The target is an SH3 domain-containing bacterial dipeptidyl-peptidase protein from Sphingomonadales, and the sequence shown may be just one of its domains: MTGPMKIADPAHTPVRGDLAHIRLAGRYFVPHYAVPALHRVGPGGAQLLSSGRSDAETLAELAEGSLFEVLDIAGGTAWGQAGGEDGPVGYVPLEQLRPEA

The starting design is a 71-residue minibinder: HRHYGIRIWLYLLEETEYSRRYLVRFRYIDRKGRRKRGQPFAIRAPAPSLSERELRDILYRYIEEWIEEND

The predicted pose of the binder on its target:
């Protein structure tokens, strides 16, 4: 169930229903804006997943040490954007990430 | 770096294990020297990853960029 808002290029635009990356303020209107917390992918790398559910698909492989902007955390799973402003959006188990700061 | 005389007020609305929600109010001085109140907005910040000081630094930068693009 999505809101009435149209999302250009959802795979690379960090907007999810009620939440959007704060850099998108003024472009997407949502109840809350997420302030990104920088993380790095931990030892062994990580898989960027389509959801936090057990039936999630792997969208991309993320190399150890690569940047991941965490925008939301629920149930031990982070939602965010990998690799910068044009990178893919998705889910990563929080245990596979290390806070940068 | 605080261009536009930005002042920020944070009002904690909710805190959970993984996040804090705030109402953000802000004021600034636009490019024509006029005092302005920004539209208040709500944020979620991942806890405990960001201190209040880090949060304020991030907000100053995004608000500055918003002013440059929209004012």
């Amino acid at each position: 169930m999505t809101g009435p808002m149209k999302i250009a290029d959802p795979a690379h635009t960090p907007v999810r229903g009620d939440l959007a990356h704060i850099r998108l303020a003024g472009r997407y209107f949502v109840p809350h804006y997420a302030v990104p917390a920088l993380h790095r992918v931990g030892p062994g790398g990580a898989q960027l997943l389509s959801s936090g559910r057990s039936d999630a698909e792997t969208l991309a492989e993320l190399a150890e040490g690569s940047l991941f902007e965490v925008l939301d955390i629920a149930g031990g799973t982070a939602w965010g954007q990998a690799g910068g402003e044009d990178g893919p959006v998705g889910y990563v188990p929080l245990e596979q990430l290390r806070p940068e700061a | 770096h605080r261009h536009y005389g930005i002042r920020i007020w944070l009002y904690l609305l909710e805190e959970t294990e993984y996040s804090r929600r705030y109402l953000v109010r802000f004021r600034y001085i636009d490019r024509k020297g006029r005092r302005k109140r920004g539209q208040p907005f709500a944020i979620r910040a991942p806890a405990p990853s960001l201190s209040e000081r880090e949060l304020r630094d991030i907000l100053y930068r995004y608000i500055e960029e918003w002013i440059e693009e929209n004012d």

The site centres on the target's P31 to A37 stretch, which offers a strand for backbone pairing. Around it lie target residues L19, H21, I22, R23 and R27, and another strand containing V70 to I73. The binder lays its own strand, around positions 42 to 44, along the central stretch, with a helix beside it.

All structures and binding effects here are computed, not measured. Each step tests a swap against the reference, the best design so far.

Does the L59Q variant still hold onto the target as well as the starting design? No, it is predicted to hold on less well. L59, on the binder's helix, only grazes target I22 and V35, yet with glutamine the binder cannot be placed reliably. A polar amide probably sits poorly beside these hydrophobic residues, or unsettles the helix's own packing. Leucine stays.

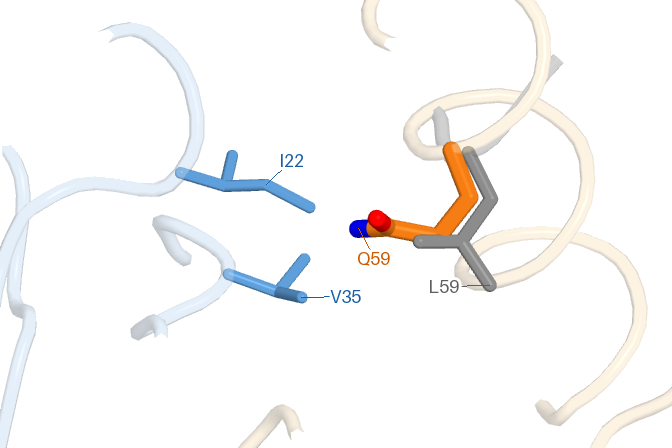
L59Q is laid onto the earlier pose near target I22 and V35, with the old side chain gray, the new one orange and target residues blue. Each close-up shows one of several predicted models, with close polar atoms joined by dashes; the discussion ignores those that don't recur across predictions.

Does R44F help or hurt? It hurts predicted binding. On the binder's pairing strand, R44 lies against target L19, hydrogen bonds through its backbone to Y33 and V35, and forms a salt bridge with D72, though it also sits near the positive R16. The phenylalanine variant has no dependable modelled arrangement. An uncharged ring cannot make the salt bridge, a likely reason for the setback, and the swap is dropped.

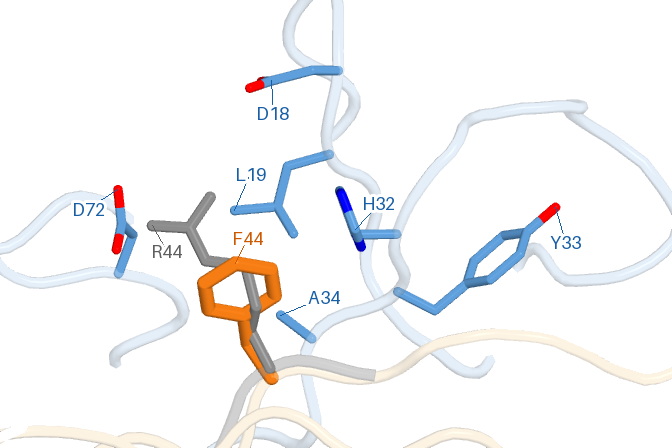
R44F is shown with target D18, L19, H32, Y33, A34 and D72.

How would you characterise the impact of P46L on the bound state? Its computed stability is essentially unaltered. Binder P46, at the end of the pairing strand, rests on target V70 and L71. Leucine keeps V70 and trades L71 for A37, D72 and I73, while binder A42 loses its packing against target H32. Gains and losses may cancel, and proline stays.

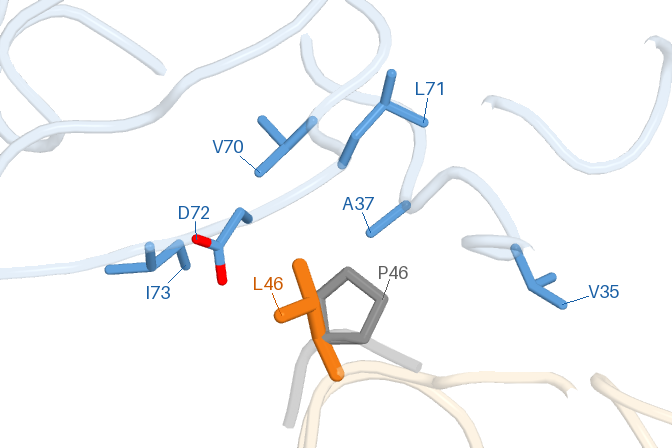
P46L is shown with target V35, A37 and V70 to I73.

Does the R44K variant retain less affinity than the reference? No, it is predicted to hold far more. Lysine preserves the packing against target L19, the backbone bonds to Y33 and V35, and the salt bridge with D72. What disappears is the close approach to target R16. The inference is that lysine's compact charged group satisfies the aspartate with less repulsion than arginine's broad one. R44K enters the reference.

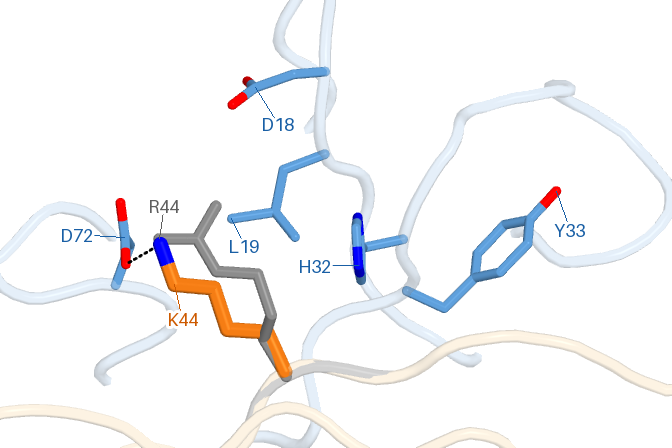
R44K is shown with target D18, L19, H32, Y33 and D72.

With R2H, does the binder hold on as well as before? Yes, about as well in the prediction. Position 2 lies in a binder loop, where neither arginine nor histidine keeps in contact with the target. The swap is not kept.

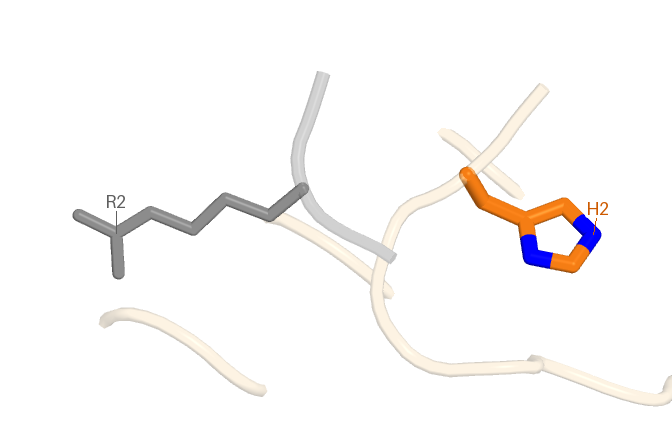
R2H is shown with the old binder laid onto the new pose and no target residue close enough to draw.

Is I43V a help or a hindrance? A hindrance to modelled binding. Binder I43, on the pairing strand, nestles against target Y33 and V35, whereas valine, a carbon shorter, only brushes these and I22. The binder shifts: its A42 and K44 gain hydrogen bonds to the backbone of target P31 and L71, respectively, and its P46 meets V35. Meanwhile binder R21 leaves target H32, and K44 leaves L19. Isoleucine's bulk seems to seat the strand, and it stays.

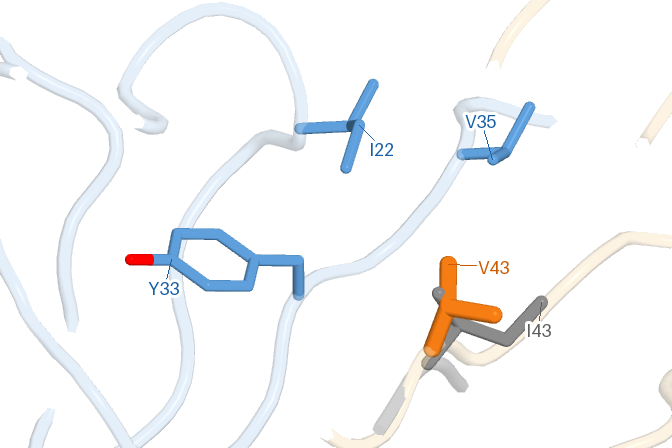
I43V is shown with target I22, Y33 and V35.

What does A42T do to the bound state? It is predicted to destabilise it greatly. At this position on the binder's strand, both residues lie against target H32 and pair with the backbone of Y33, so the contacts do not explain the drop. Threonine's branching right next to the backbone may fit awkwardly here. The swap is discarded.

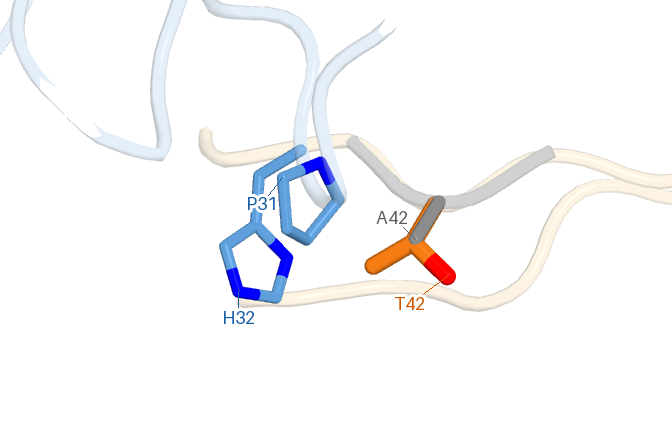
A42T is shown with target P31 and H32.

Does the R21Q variant have less affinity than the reference? No, its computed affinity is about the same. From another binder strand, R21 leans on target H32 and hydrogen bonds to it. Glutamine does both as well, suggesting that this contact needs no positive charge. The reference keeps arginine.

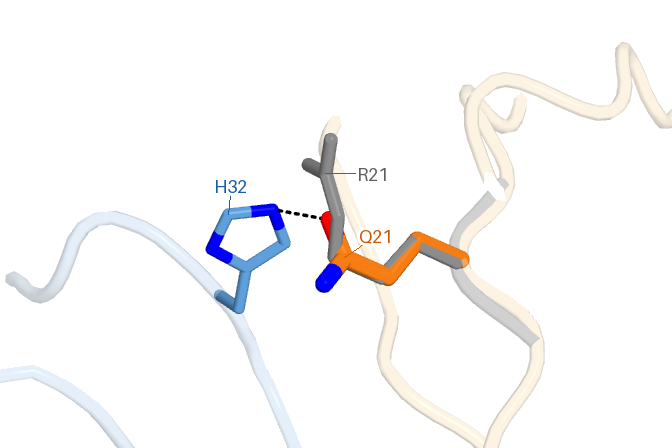
R21Q is shown with target H32.

Does the Y62N variant still grip the target as well as before? No, its predicted grip is weaker. From the binder's helix, Y62 spreads across target H21, I22 and R23, while asparagine reaches only I22. Elsewhere, binder Y18 loses target I73 and binder R21 loses H32. New hydrogen bonds to the backbone of target P31 and L71, and packing of binder I43 against I22, do not make up the difference. The broad ring probably provides coverage that a small amide cannot, and tyrosine stays.

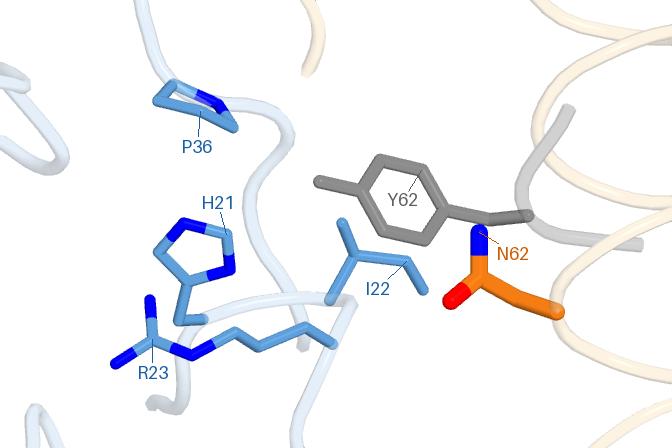
Y62N is shown with target H21, I22, R23 and P36.

Does A42R help or hurt? It helps predicted binding. Arginine keeps alanine's contact with target H32 and its backbone pairing with Y33, and adds a hydrogen bond to the backbone of P31. Unlike threonine, it is unbranched near the main chain and reaches well outward. That shape or the new bond could account for the gain. A42R joins R44K in the reference.

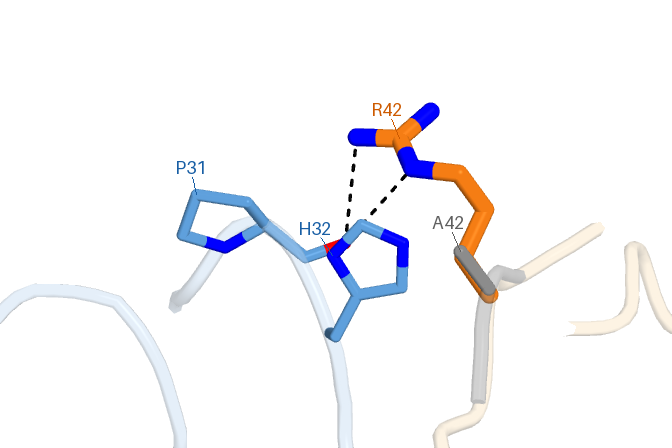
A42R is shown with target P31 and H32.

How does L55I affect the bound state? The modelled complex is stabilised. L55, on the binder's helix, touches target V35, while isoleucine makes no lasting target contact. Instead, binder A45 now settles against V35. The benefit may therefore be indirect, with the reshaped side chain letting the strand sit closer. The reference becomes A42R+R44K+L55I.

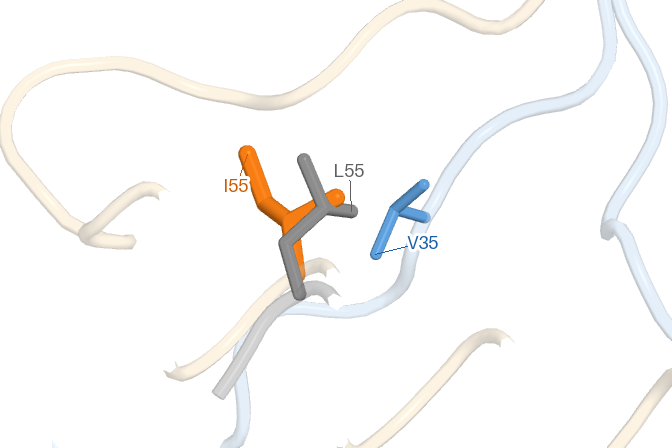
L55I is shown with target V35.

Does the I67L variant retain less affinity than the reference? No, it is expected to retain about the same. This swap exchanges similar hydrophobic side chains late in the binder's helix, and neither engages the target consistently. Isoleucine stays.

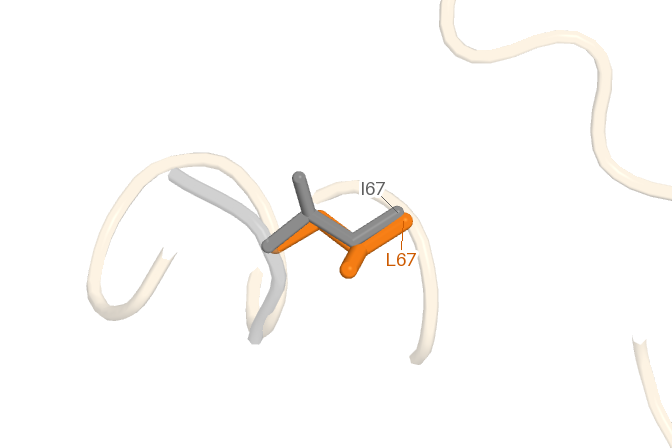
I67L is shown with no target residue close enough to draw.

Does the L50P variant hold onto the target as well as before? Yes, the predicted hold is much the same. In a binder loop, L50 covers target V35 and A37, while proline keeps only A37. Binder I43 gains contact with target Y33, but binder A45 loses V35 and P46 loses L71 and I73. The packing here appears to tolerate some rearrangement, and leucine stays.

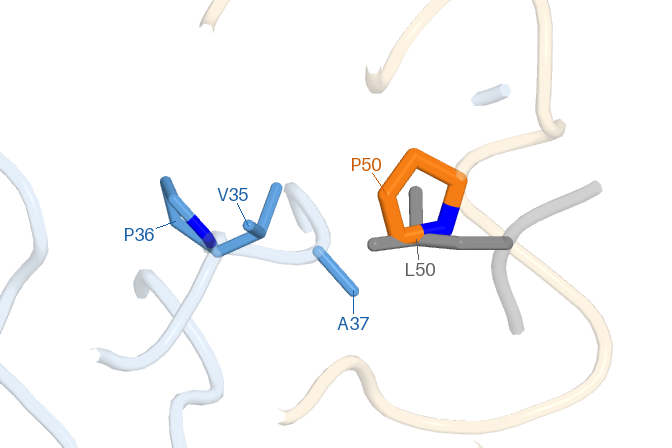
L50P is shown with target V35, P36 and A37.

Does R61G help or hurt? Neither, as far as computed binding goes. Neither residue at this binder helix position stays in touch with the target. Glycine often weakens helices, but no clear cost appears here. The reference is unchanged.

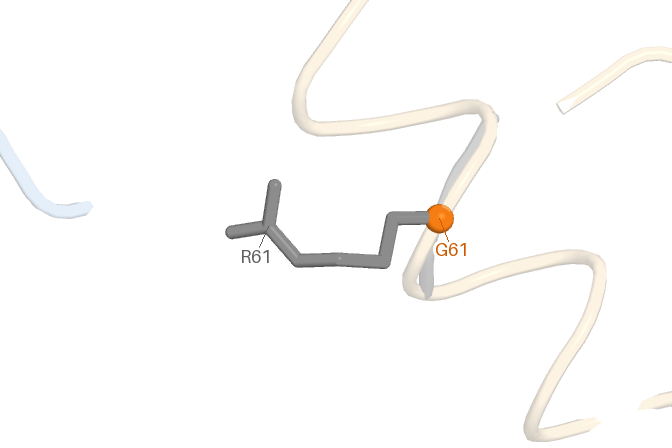
R61G is shown with no target residue in drawing range.

How would you describe the effect of Y60R on the bound state? Its predicted stability is about the same. Neither tyrosine nor arginine makes a persistent target contact from this spot on the binder's helix. Elsewhere, binder F41 picks up target I22 and binder P46 lets go of I73, apparently an even trade. Tyrosine stays.

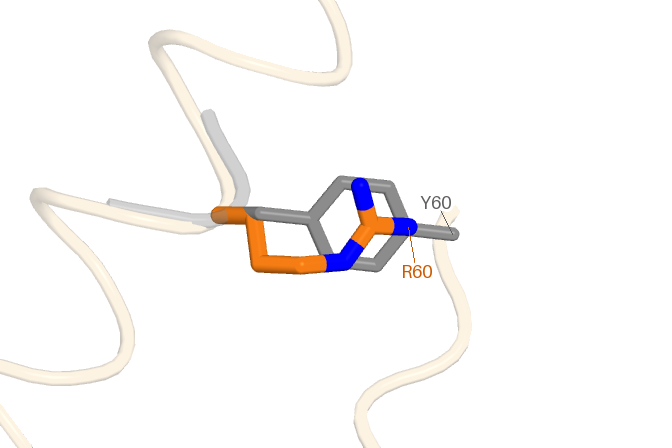
Y60R is shown with no target residue near enough to include.

Does the F41Y variant give up affinity relative to the reference? No, its modelled affinity is similar. F41, on the binder's pairing strand, skims target I22 and Y33. Tyrosine rests more fully on I22 without a clear benefit, so either ring seems acceptable. Phenylalanine stays.

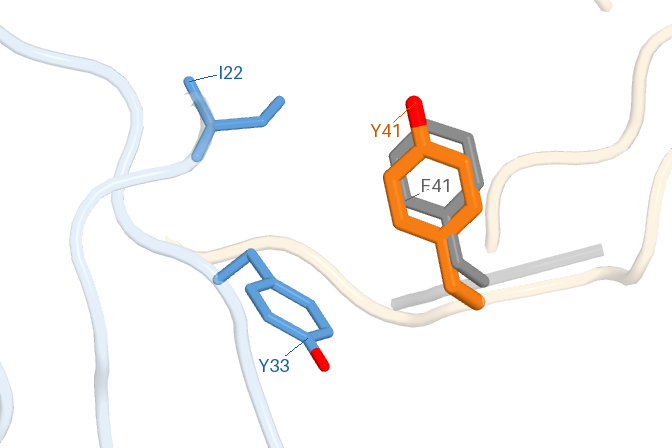
F41Y is shown with target I22 and Y33.

Does the R42Y variant still hold on as well as before? Yes, it is predicted to hold about as well. Tyrosine keeps the packing against target H32 and the backbone pairing with Y33, but loses the hydrogen bond to P31. Binder I43 gains target Y33 and K44 gains H32, while binder A45 loses V35. The P31 bond thus looks replaceable, and what arginine and tyrosine share is reach without threonine's early branch. Arginine stays.

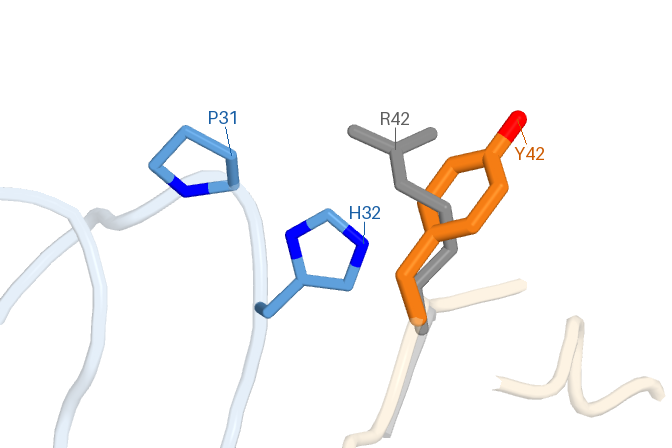
R42Y is shown with target P31 and H32.

The best design overall is A42R+R44K+L55I, which has a confidently modelled interface and is predicted to bind far better than the start: HRHYGIRIWLYLLEETEYSRRYLVRFRYIDRKGRRKRGQPFRIKAPAPSLSEREIRDILYRYIEEWIEEND

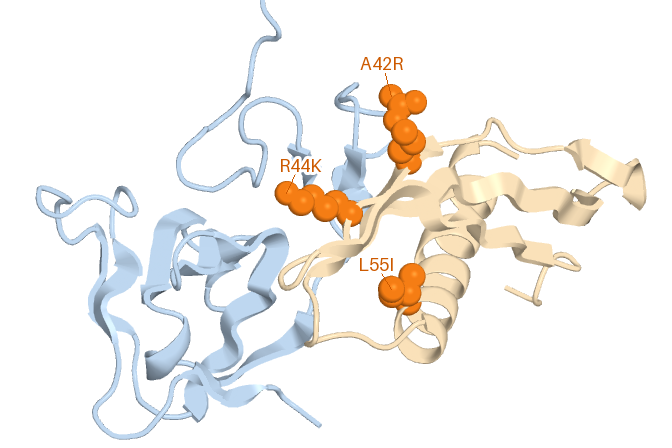
The final complex is shown with the target pale blue, the binder pale orange and the side chains that differ from the start as orange spheres.

The predictions favour a binder whose strand pairs with the backbone of target Y33 and V35, with side chains fitted to the surface around it. At binder position 44 they favour lysine, which reaches target D72 without crowding R16. Position 43 does better with isoleucine than valine beside target V35, and position 42 with a large side chain, arginine or tyrosine, against target H32.

On the binder's helix, they favour tyrosine at 62 across target H21 to R23, leucine at 59 near I22 and V35, and isoleucine at 55, probably for indirect support. Binder position 21 accepts arginine or glutamine against target H32, and positions 41, 46 and 50 tolerate the alternatives tried. Swaps at 2, 60, 61 and 67 make little difference. The choices to avoid, by these predictions, are threonine at 42 above all, along with valine at 43, an uncharged ring at 44, and polar amides at 59 or 62.